User: The target is the periplasmic mercury ion-binding protein from Pseudomonadota.

Target sequence: MNTRLFGFAVLLSSFLFTPVAYSATQTVTLGVPDMYCEVCPITVKKSLVKVPGVSKVNVSLESKEAVVTFDDAKTNVSLLMDATKNAGYPSTVKPPRGK

Starting antibody Fv, numbered sequentially along each chain: VH: QVQLQESGPGLVKPSETLSLTCTVSGYSITSGGAWNWIRQPFGKGLEWMGYIDFSGSTKFNPSLKNRVTISRDTSKNQFSLKLSSVTAADTAVYYCARTNSYGALDYWGQGTTVTVSS VL: DIQMTQSPSSLSASVGDRVTITCRASQDINNQLNWYQQKPGKAPKLLIYYASSLQSGVPSRFSGSGSGTDYTFTISSLQPEDIATYFCQQNLGGTWTFGGGTKLEIK

Advisor: None of these binders has been made or tested, so all structures and binding effects are predictions.

User: What does VH S101P do in CDR-H3?

Advisor: It is predicted to be harmless, with no clear gain. VH Ser101 rests against target Glu38 and forms a backbone hydrogen bond with Val39. Proline keeps the packing and bonds to Glu38's backbone instead, apparently an even trade. The starting design stays.

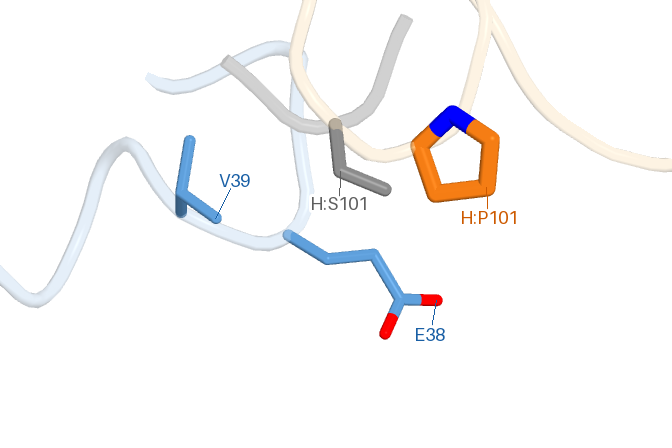
VH S101P, with the old side chain gray, the new one orange, and target Glu38 and Val39 blue. These views use one predicted model apiece and draw its polar contacts as dashes; the text counts only contacts that most of the models share.

User: What about VH Y102I/VL L92T?

Advisor: The predicted effect is negative, so both are dropped. VH Tyr102 lies against target Val39, and VL Leu92 against target Gly88. Smaller, beta-branched residues may cover these spots less well, but the variant has no reliable pose and neither change can be singled out.

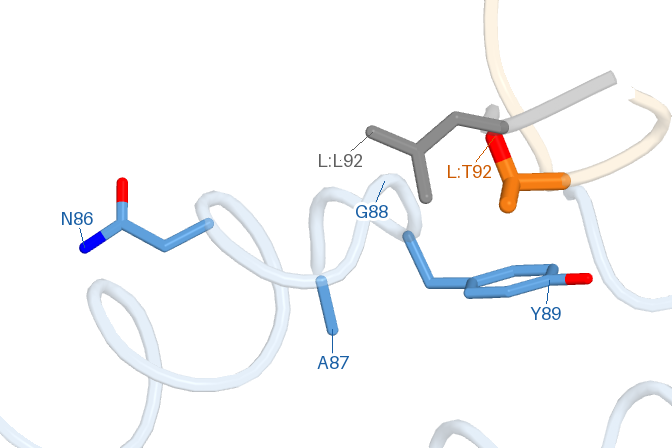
VL L92T near target Asn86, Ala87, Gly88 and Tyr89.

User: And VL Q32I/G93N?

Advisor: This pair is predicted to be very harmful and is discarded. VL Gln32 only grazes target Thr43 and Tyr89, while VL Gly93 bonds backbone to backbone with target Gly88. The new complex is too uncertain to show which change matters.

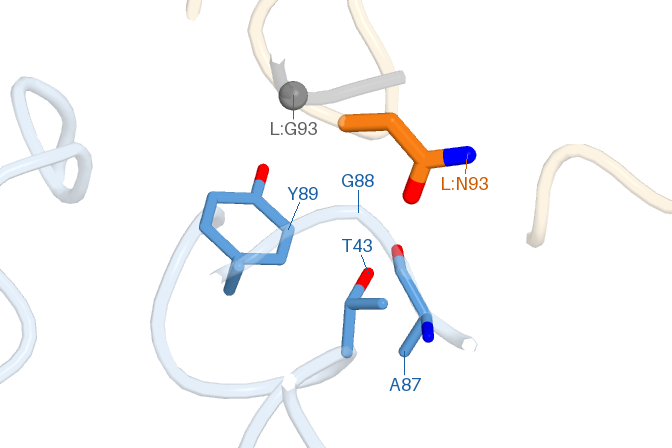
VL G93N with target Thr43, Ala87, Gly88 and Tyr89.

User: How does VL G93P fare alone?

Advisor: Its predicted effect is negative, so glycine stays. No dependable pose emerges, but proline restricts the backbone and lacks an amide hydrogen, which could disturb CDR-L3's bond to target Gly88.

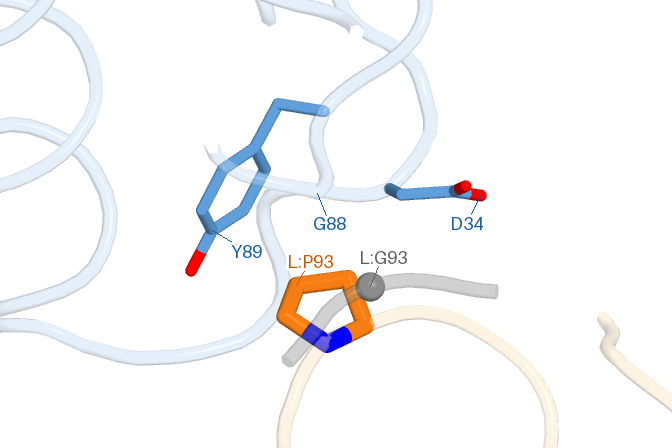
VL G93P with target Asp34, Gly88 and Tyr89.

User: What happens with VH D53E in CDR-H2?

Advisor: It is predicted to be very harmful and is not kept. VH Asp53 forms a salt bridge with target Lys64. Glutamate has the same charge, so its extra length may be the problem, though its contacts cannot be confidently modelled.

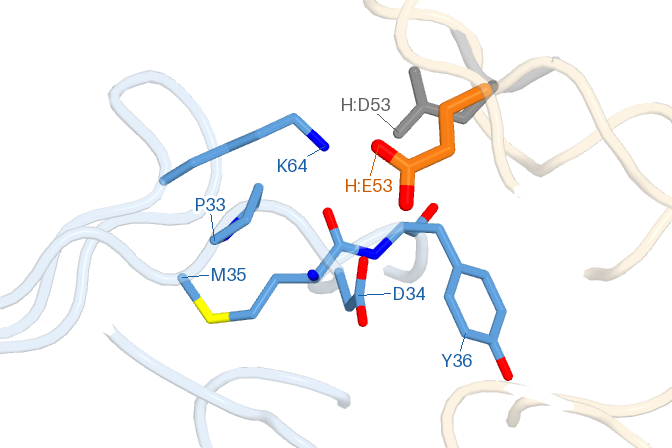
VH D53E laid onto the earlier pose, near target Asp34, Tyr36 and Lys64.

User: And VL Q32W in CDR-L1?

Advisor: The predicted effect is strongly negative, and the starting design stands. Glutamine's light touch on target Thr43 and Tyr89 gives way to an uncertain pose. Tryptophan's double ring may not fit here.

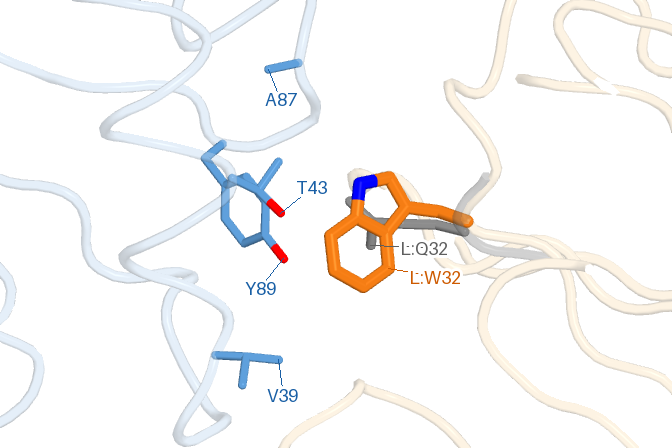
VL Q32W laid onto the earlier pose, near target Val39, Thr43 and Tyr89.

User: What does VH S101P/VL L92G give?

Advisor: This step is predicted to be harmful and is set aside. VH Pro101 preserves serine's contacts with target Glu38 and Val39. VL Gly92 only brushes target Ala87 and Gly88, whereas leucine packs against Gly88. Since the proline alone is neutral, losing leucine is the likelier cause.

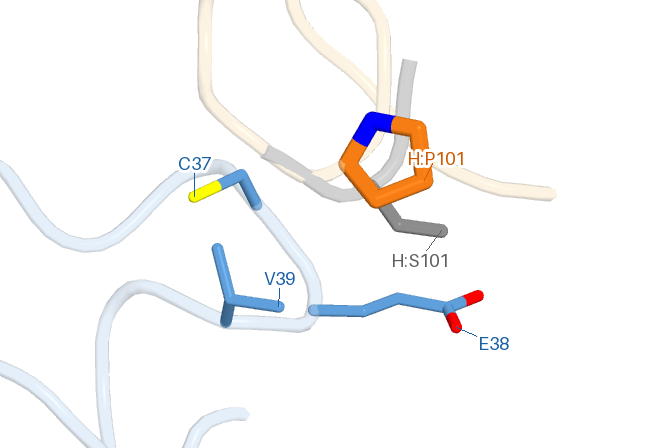
VH S101P beside target Cys37, Glu38 and Val39.

User: How about VH G32R/VL Q27R, in CDR-H1 and CDR-L1?

Advisor: Together they are predicted to be helpful, and both enter the best design so far. VH Gly32 has no lasting contact, but arginine lies against target Glu38 and Leu61 and forms a salt bridge with Glu38. VL Gln27 hardly reaches target Asn86, while arginine packs against it and hydrogen-bonds to its backbone. Longer reach plausibly helps, though the contributions cannot be separated.

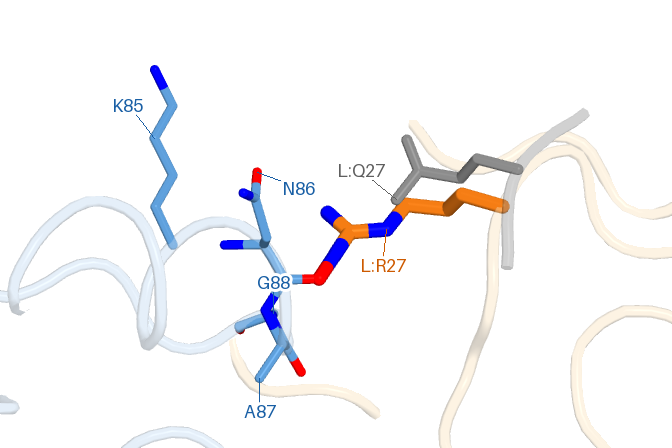
VL Q27R near target Lys85, Asn86, Ala87 and Gly88.

User: On that design, what does VL Q32Y/N91T do?

Advisor: The predicted effect is positive, and both are carried forward. In the arginine-bearing design, VL Gln32 hydrogen-bonds to target Thr43 and Tyr89. Tyrosine keeps those bonds, adds one to the backbone of target Val39, and packs against Val39 and Thr43. VL Thr91 bonds to target Tyr36 as asparagine does, while VH Lys59 loses its packing against target Asp34. The contacts point to tyrosine's ring and hydroxyl, but this step does not isolate them.

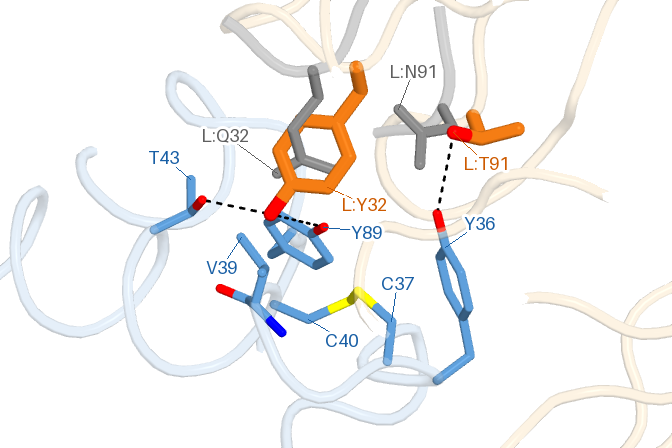
VL Q32Y/N91T with target Tyr36, Val39, Thr43 and Tyr89.

User: And VL L92E?

Advisor: It is predicted to be very harmful, so leucine remains. VL Leu92 now covers target Gly88 and Tyr89. The variant cannot be placed reliably, but burying a charge against that uncharged patch would probably be costly.

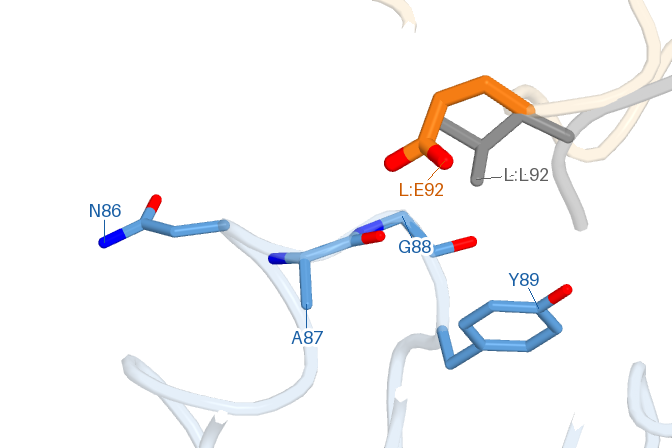
VL L92E laid onto the earlier pose, near target Gly88 and Tyr89.

User: What does VH S101P do in the current background?

Advisor: Here it is predicted to be helpful, and it joins the best design so far. Serine and proline both pack against target Glu38 and make backbone bonds with Glu38 and Val39, so contacts do not explain the gain. Proline may steady a loop shape that suits this background.

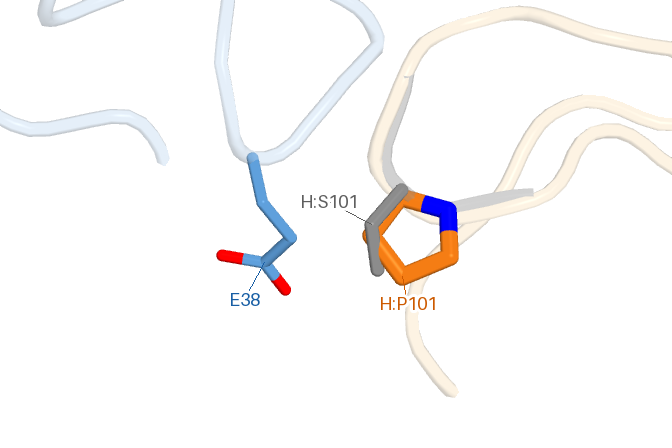
VH S101P beside target Glu38.

User: What about VH P101G?

Advisor: The predicted effect is strongly negative, and proline stays. Glycine loses the backbone bonds to target Glu38 and Val39 and merely skims Tyr36, Cys37 and Val39. VH Thr99 gains contact with target Tyr36 while VH Tyr51 loses it, suggesting that a more flexible loop lets the interface shift.

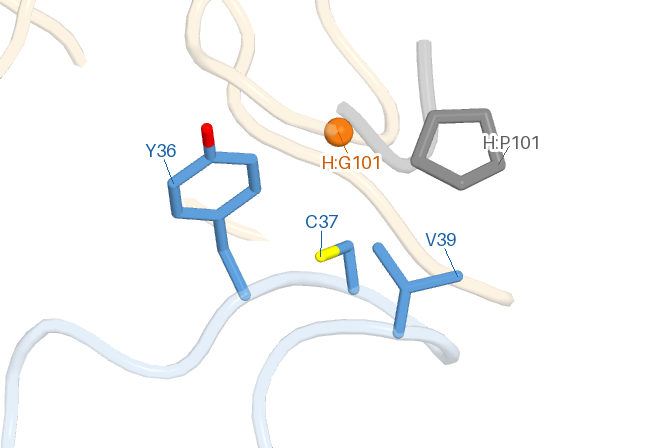
VH P101G, with the old binder laid onto the new pose, near target Tyr36, Cys37 and Val39.

User: How does VH D53P/F54L fare?

Advisor: The pair is predicted to be very harmful and is dropped. It removes the charge that pairs with target Lys64 and the ring that meets target Leu61. Either loss could matter, and there is no trustworthy pose to consult.

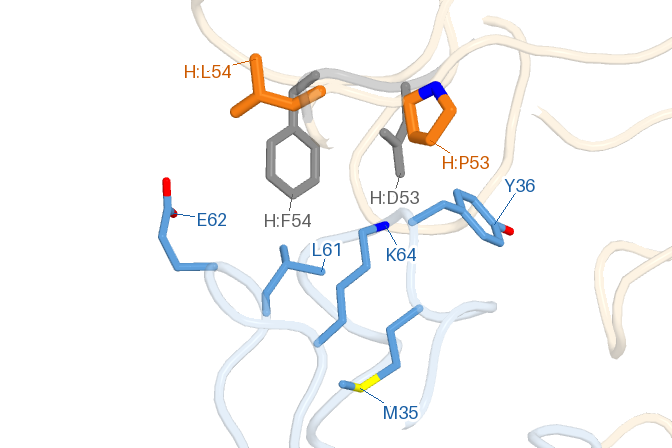
VH D53P/F54L laid onto the earlier pose, near target Tyr36, Leu61 and Lys64.

User: And VL Y32N?

Advisor: Its predicted effect is strongly negative, so tyrosine is retained. VL Tyr32 now packs against target Cys40 and Thr43, and hydrogen-bonds to Thr43, Tyr89 and the backbones of Val39 and Cys40. Asparagine, probably too short, makes no stable contact. VL Asn30, Tyr50 and Thr91 also lose contacts, and new packing by VH Phe54, Lys59 and Thr99 apparently fails to compensate.

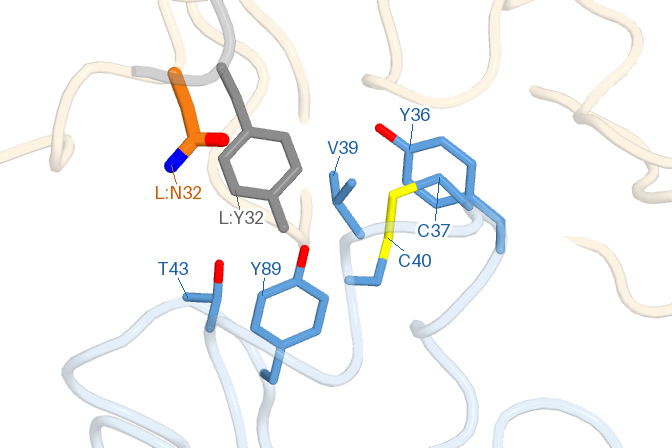
VL Y32N with target Val39, Cys40, Thr43 and Tyr89.

User: What comes of VH Y102N/VL R27N?

Advisor: This step is predicted to be very harmful and is not adopted. Asparagines may be too small to replace VH Tyr102 against target Val39, or VL Arg27 at the backbone of target Asn86. With the pose unresolved, the blame cannot be divided.

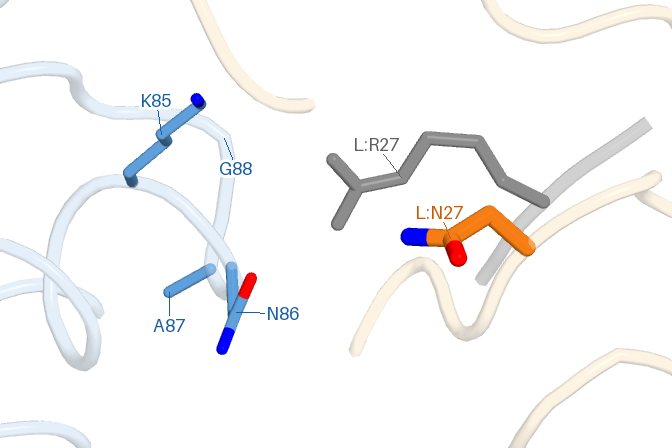
VL R27N near target Lys85, Asn86, Ala87 and Gly88.

User: What about VH F54W?

Advisor: The predicted effect is negative, so phenylalanine stays. Tryptophan keeps the contact with target Leu61 and adds Glu62, while VL Tyr32 gains packing against target Val39. These added contacts do not explain the decline.

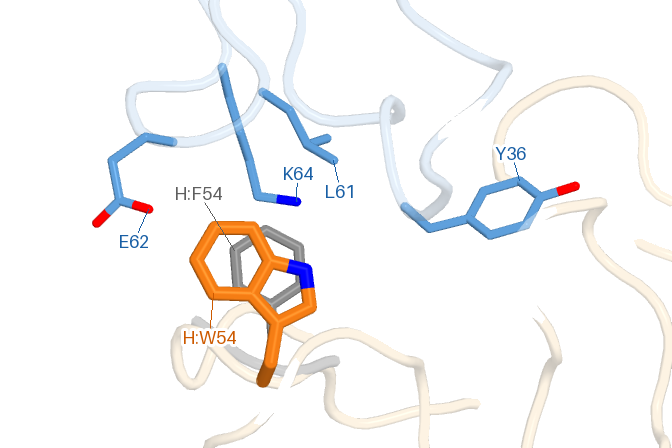
VH F54W with target Tyr36, Leu61, Glu62 and Lys64.

User: And VL Y32P/Y50K?

Advisor: They are predicted to be very harmful, and neither is kept. VL Tyr32's network disappears, as does CDR-L2 Tyr50's packing against target Val39, and neither replacement holds a contact. VL Asn30 and Thr91 lose their bonds to target Ala87 and Tyr36, respectively, while VH Phe54 and Lys59 gain packing. The resemblance to VL Y32N suggests that losing Tyr32 contributes, but the lysine's share is unknown.

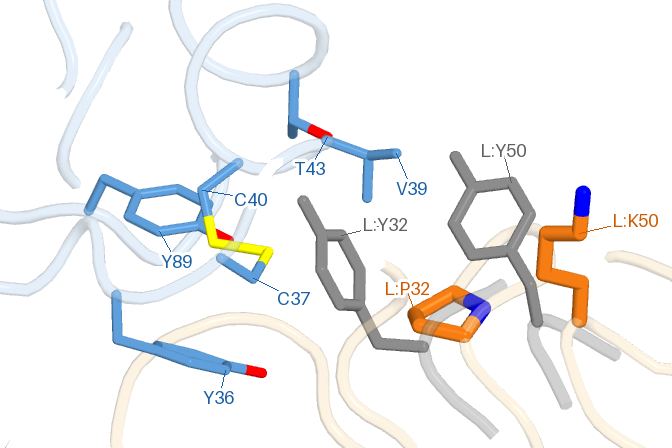
VL Y32P/Y50K with target Tyr36, Val39, Cys40, Thr43 and Tyr89.

User: Which design is best overall?

Advisor: The one carrying VH G32R/S101P and VL Q27R/Q32Y/N91T. It is predicted to be far better than the start, with a confidently modelled interface.

Its sequence: VH: QVQLQESGPGLVKPSETLSLTCTVSGYSITSRGAWNWIRQPFGKGLEWMGYIDFSGSTKFNPSLKNRVTISRDTSKNQFSLKLSSVTAADTAVYYCARTNPYGALDYWGQGTTVTVSS VL: DIQMTQSPSSLSASVGDRVTITCRASRDINNYLNWYQQKPGKAPKLLIYYASSLQSGVPSRFSGSGSGTDYTFTISSLQPEDIATYFCQQTLGGTWTFGGGTKLEIK

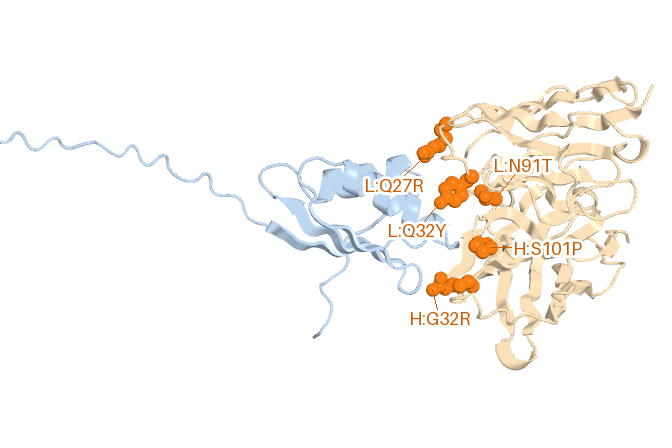
The final complex, with the target pale blue, the binder pale orange, and side chains that differ from the start as orange spheres.

User: What does this target want from a binder?

Advisor: The predictions favor surrounding target Tyr36 with packing from VH Ala34, VH Tyr51 and VL Trp96, plus hydrogen bonds from VL Thr91. They favor tyrosine at VL 32, able both to pack and to hydrogen-bond around target Cys40, Thr43 and Tyr89. Aromatic VH Tyr102 and VL Tyr50 cover target Val39, VH Phe54 meets target Leu61, and hydrophobic VL Leu92 suits target Gly88 and Tyr89. With the other changes present, proline is preferred at VH 101, against the backbone of target Glu38 and Val39.

The favored design also matches charges: VH Arg32 with target Glu38 and Glu62, VH Asp53 with target Lys64, and VH Lys59 with target Asp34. The long VL Arg27 reaches the backbone of target Asn86. Several of these roles rest on modelled contacts or paired changes alone.

The predictions argue against tryptophan or asparagine at VL 32, glutamate and probably glycine at VL 92, proline at VL 93, and glycine at VH 101. Even the conservative enlargements VH D53E and VH F54W are disfavored, suggesting that fit matters here as well as chemical type.